The target was a DUF6371 domain-containing protein from a Rikenellaceae bacterium. Its binding site combined a largely hydrophobic stretch from Ile124 to Met129 with Arg109, Val154, Phe156, the segment from Arg182 to Glu191, and a helix bearing Tyr19.

Target sequence: MEQTLGGDSTYRRWLCRTYGVKEARRIYIDYLIGGINDHVIFWQVDIKGRVRTGKIMAYDEATGKRRKDGASFDWVHAVMRREGILPEGWELTQCLYGEHLLPQRPTSRVAVVEAAKTAHVGAILMPWMVWVAVDSMSGLTAERLRPLKGRDVVLFPDEGKGYQMWSEKIASIAAEVGFSYRVSSFMEGREQGADIADLKKEAE

The binder was a nanobody, numbered sequentially along its chain.

Starting sequence: EVQLVESGGGLVQAGESLRLSCAASGSIASAYFAGWYRQPPGKQREGVAAILKSGYRDYAESVKGRFAISKANAKNTVYLQMNSLRPEDTAVYYCKVFRGGRTYWGQGTQVTVSS

All structures and outcomes described here were predicted by models, and none was tested experimentally. Each trial made swaps in the baseline, the best design up to that point, and was compared with it.

When L52T+Y56P was introduced into the starting design, predicted binding was greatly weakened, and no reliable pose emerged. In CDR2, Leu52 had rested against the target's Met126, Phe156 and Phe186, while Tyr56 had covered Val154, Phe156 and Arg182 and hydrogen-bonded to Arg109. The smaller replacements probably left this surface poorly filled.

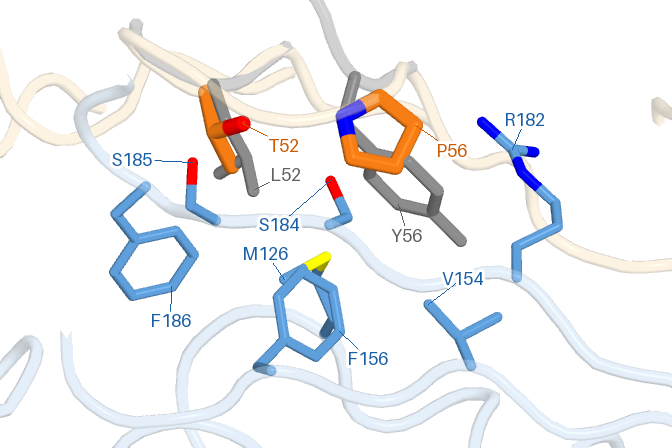
L52T+Y56P laid onto the earlier pose, with old side chains gray, new ones orange and target residues, including Met126 and Phe156, blue. Here and below, any dashes link polar atoms that lie close in one sampled model; the text counts only contacts that most of the models share.

With L52P+Y56E+D58E, predicted binding came out far weaker than for the baseline, again without a dependable pose. Besides replacing the same hydrophobic pair, this trial lengthened Asp58, which had formed a salt bridge with the target's Arg109 and touched Trp128. Proline's backbone constraints or a charge on the nonpolar surface could each have contributed.

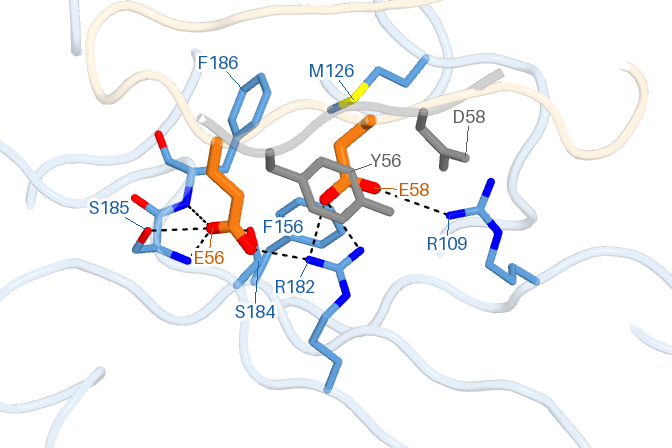
Y56E and D58E near the target's Arg109, Phe156 and Arg182.

The Y32K+R99K form was predicted to grip the target more tightly and became the baseline. In CDR1, Tyr32 had lain against the target's Met187, whereas Lys32 reached Leu199. Position 99 in CDR3 made no lasting contact with either side chain, and the binder's Lys53 lost a backbone hydrogen bond to Phe186. These contacts did not explain the gain.

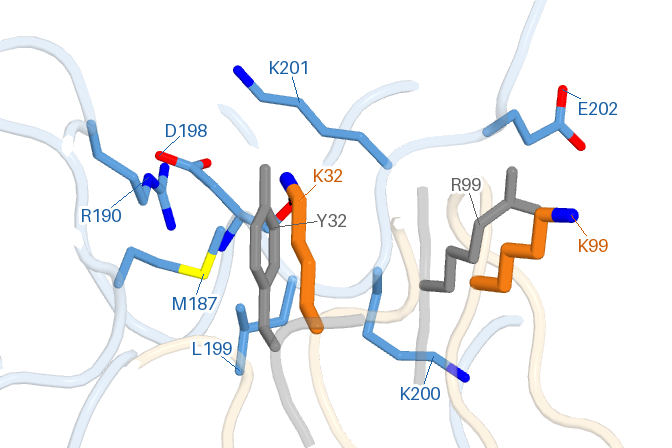
Y32K and R99K with the target's Met187 and Leu199.

Introduced into the binder, D58M+Y59I+T103F severely compromised predicted affinity and left the pose unresolved. Methionine could not reproduce Asp58's salt bridge to the target's Arg109, a plausible cause. However, Tyr59 had also made backbone hydrogen bonds to Arg109 and Trp128, and Thr103 had bonded to the backbone of the target's Thr18.

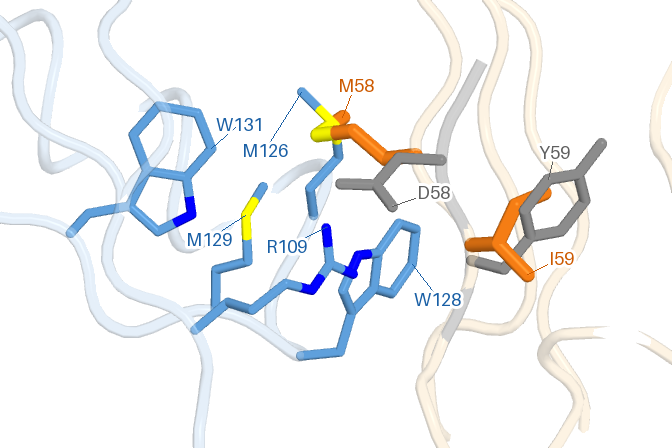
D58M and Y59I laid onto the earlier pose beside the target's Arg109 and Trp128.

K96R+F98L+T103D seemed to enhance modelled affinity, and these CDR3 swaps were carried forward. Lys96 had only grazed the target's Ile124 and Leu125, but Arg96 settled against Leu125. Leu98 joined it there, replacing Phe98's contacts with Tyr19 and Lys200, while Asp103 gave up the bond to Thr18. The pose shifted, adding contacts from the binder's Leu52 to Phe156 and from its Ser54 to Ser184. Fuller coverage of Leu125 may have helped, although no swap was isolated.

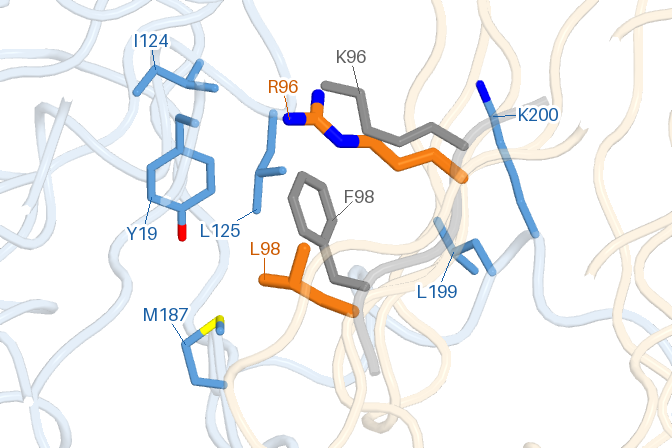
K96R and F98L near the target's Tyr19, Ile124 and Leu125.

For D58N+Y59H+D103E, the prediction was a probable impairment. Asn58 hydrogen-bonded to the target's Arg109 and Trp128 but lacked the charge for a salt bridge. His59 lost the backbone bond to Trp128, and Glu103 stayed as peripheral as Asp103. The losses at 58 and 59 were therefore the likelier causes.

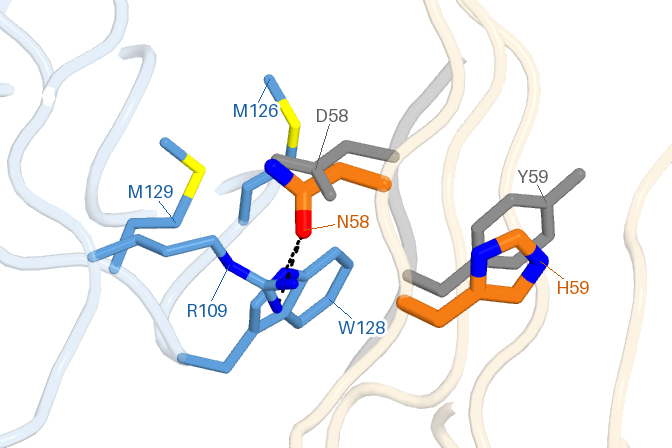
D58N and Y59H beside the target's Arg109 and Trp128.

When Y56W+Y59L was introduced, predicted binding was essentially unchanged, and the baseline was retained. Trp56 kept Tyr56's contacts with the target's Val154, Phe156 and Ser184, trading Arg182 for Met126 and Met129. Leu59 lost the backbone bond to Trp128, while the binder's Asp58 gained a hydrogen bond to that residue. The surface facing position 56 apparently accommodated a larger aromatic ring, though gains and losses may have cancelled.

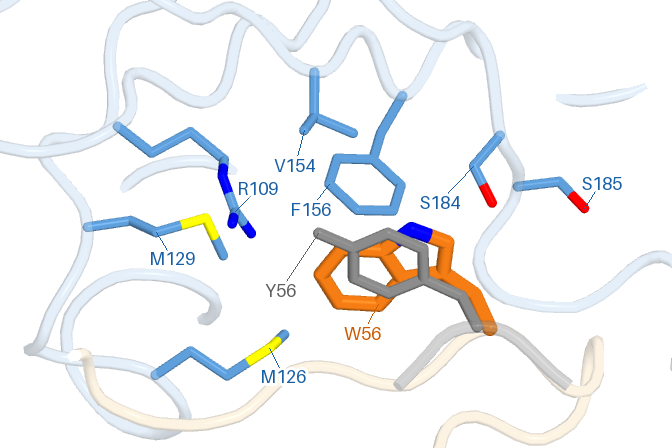
Y56W among the target's Met126, Met129, Val154 and Phe156.

With S54G+D58E+D103W, predicted binding came out much weaker, and no credible pose was found. Ser54 had hydrogen-bonded to the target's Ser184 and the backbone of Ser185, and glycine removed its hydroxyl. Glu58 preserved the charge facing Arg109 but altered its reach, while Trp103 added bulk at the margin. Any of these could have contributed.

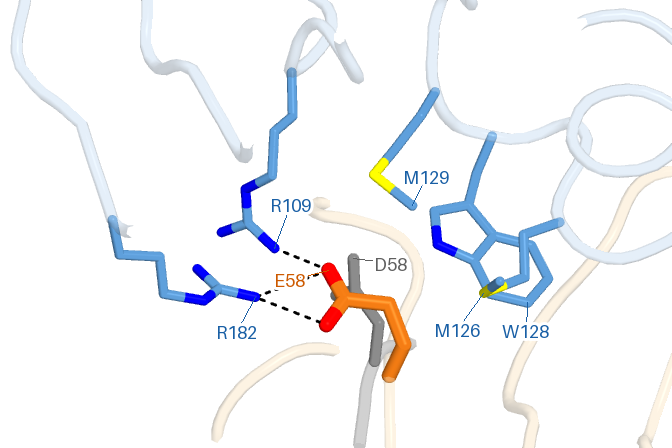
D58E near the target's Arg109 and Trp128.

The A50N+I51S form was expected to grip far less tightly and yielded no trustworthy pose. Ala50 had fitted against the target's Met126 and Trp128, where a larger, polar amide was probably unwelcome. Ile51 had no persistent target contact, so serine there may instead have destabilized CDR2.

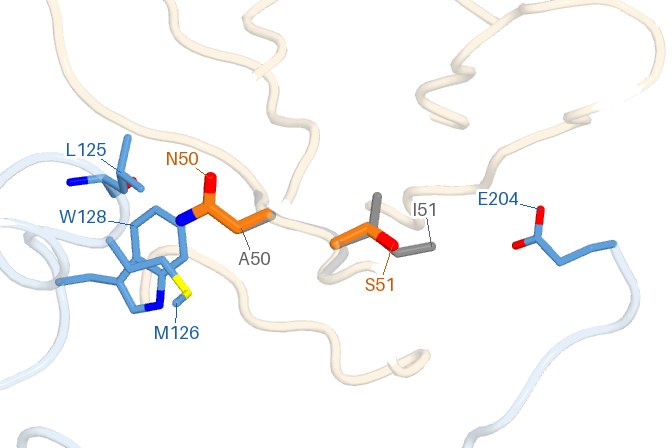
A50N and I51S laid onto the earlier pose near the target's Met126 and Trp128.

Once in the binder, K32H+F33L+D58Q sharply reduced predicted affinity, leaving the pose uncertain. In the baseline, Lys32 now touched the target's Met187, and Phe33 lay on Leu125. Losing that aromatic ring may have mattered, as may the neutral Gln58, which could not form a salt bridge with Arg109.

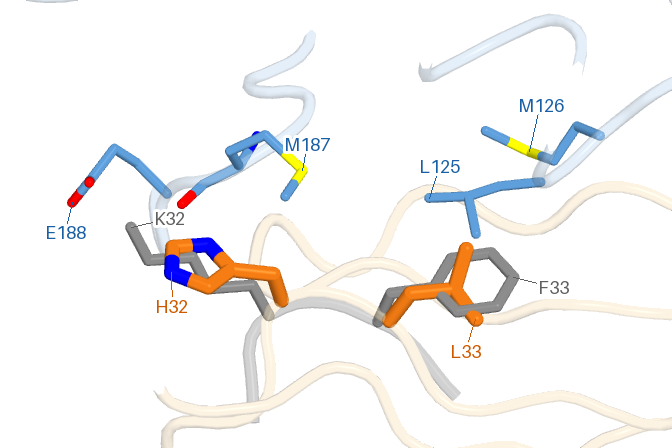
K32H and F33L laid onto the earlier pose beside the target's Leu125 and Met187.

K53Y+R96L seemed to diminish modelled affinity. Tyr53 reached the target's Met187 and Glu188, where Lys53 had made no stable contact, but Leu96 only brushed Leu125 and the pose shifted. The added contacts apparently did not compensate for losing arginine's longer, charged side chain.

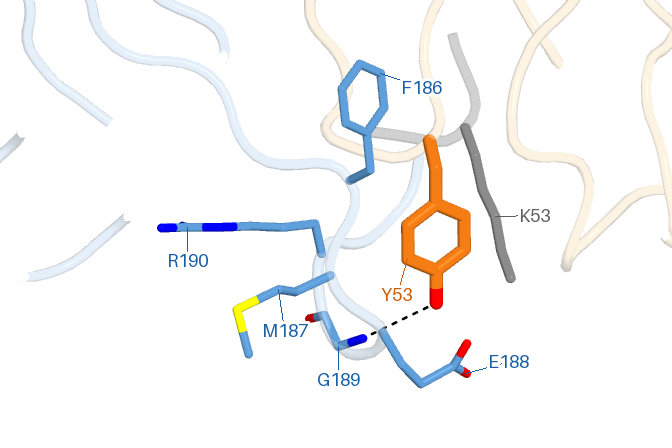
K53Y beside the target's Met187 and Glu188.

For Y59F+D103T, the prediction was a probable improvement, and this became the baseline. Phe59 kept the backbone bond to the target's Trp128 and recovered an earlier one to Arg109, while the restored Thr103 lay against Tyr19. New salt bridges joined the binder's Glu61 to Arg109 and its Arg96 to the target's Glu23. Together these plausibly outweighed the lost contacts of Leu52 with Phe156 and Ser54 with Ser184.

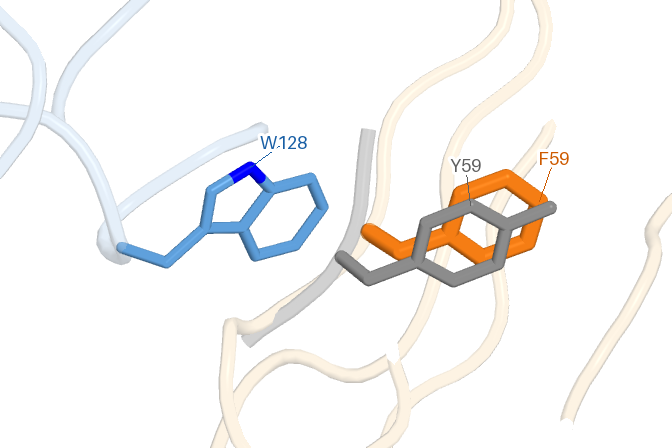
Y59F next to the target's Trp128.

When F59E+R96K was introduced, predicted binding was weakened. Glu59 lost its backbone bonds to the target's Arg109 and Trp128. Lys96, although still positive, neither paired with Glu23 nor sat firmly on Leu125. As the pose shifted, the binder's Glu61 and Thr103 also lost their partners, suggesting that charge alone at 96 was not enough to preserve this arrangement.

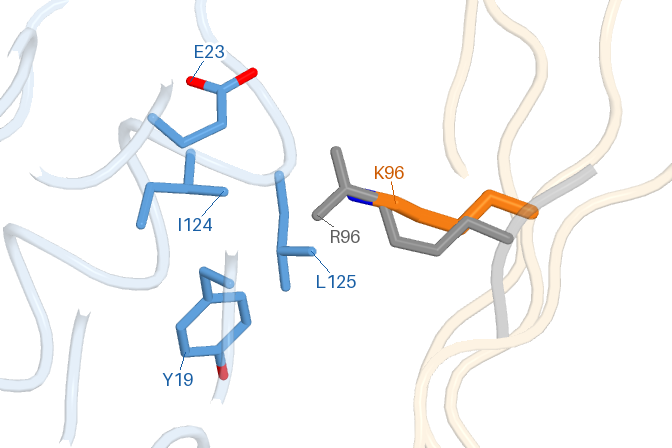
R96K near the target's Glu23, Ile124 and Leu125.

With F33Q+Y56D, predicted binding came out far below the baseline, with no convincing pose. Phe33 had covered the target's Leu125, and Tyr56 had spanned Val154, Phe156, Arg182 and Ser184. Polar replacements probably suited these largely nonpolar contacts poorly, consistent with the earlier losses of either ring.

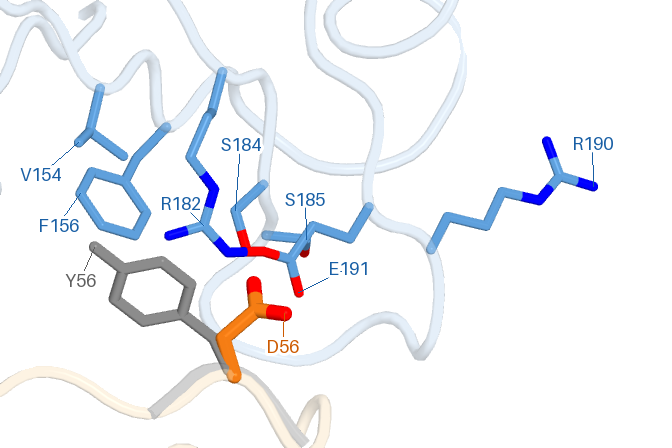
Y56D laid onto the earlier pose near the target's Val154, Phe156 and Arg182.

The K32F+L52Y+F59W form was predicted to grip much less tightly. Phe32 exchanged the target's Met187 for Leu199, Tyr52 kept Met126 but lost Phe186, and Trp59 retained its backbone bond to Trp128 but not to Arg109. The pose shifted, separating the binder's Ala50 from Met126, Ser54 from Ser185 and Tyr56 from Val154. The added bulk, perhaps chiefly at 52, may have displaced CDR2.

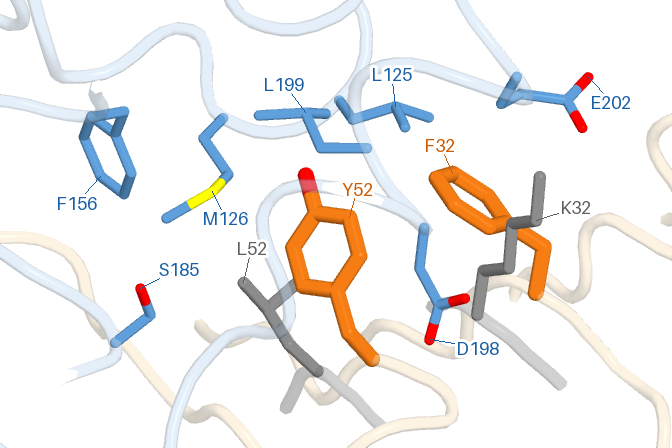
K32F and L52Y with the target's Met126, Phe156 and Leu199.

The best design overall carried Y32K+Y59F+K96R+F98L+R99K. It was predicted to bind far better than the starting nanobody, with a confidently modelled interface.

Final sequence: EVQLVESGGGLVQAGESLRLSCAASGSIASAKFAGWYRQPPGKQREGVAAILKSGYRDFAESVKGRFAISKANAKNTVYLQMNSLRPEDTAVYYCRVLKGGRTYWGQGTQVTVSS

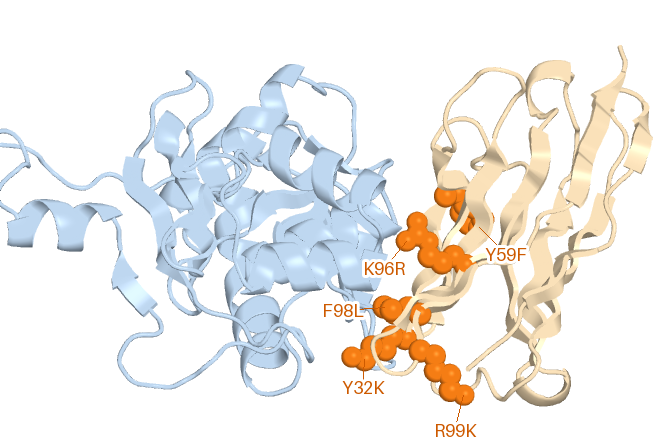
The final complex, with the target pale blue, the binder pale orange and side chains differing from the start as orange spheres.

The predictions favored a close hydrophobic fit centered on CDR2, although combined swaps left individual contributions uncertain. They favored a small Ala50 against the target's Met126 and Trp128, Leu52 against Met126 and Phe186, and an aromatic residue at 56 over Val154 and Phe156. On the binder's CDR1, Phe33 covered the target's Leu125. Among polar contacts, the models favored Ser54 at the backbone of the target's Ser185, Asp58 and Glu61 paired with Arg109, and Arg96 reaching both Glu23 and Leu125. Phe59 supported backbone bonding, and Thr103 met the target's Tyr19. The changes to avoid, on these predictions, were polar or proline replacements at the hydrophobic positions, extra bulk at 50 or 52, and the replacement of Asp58, even by glutamate.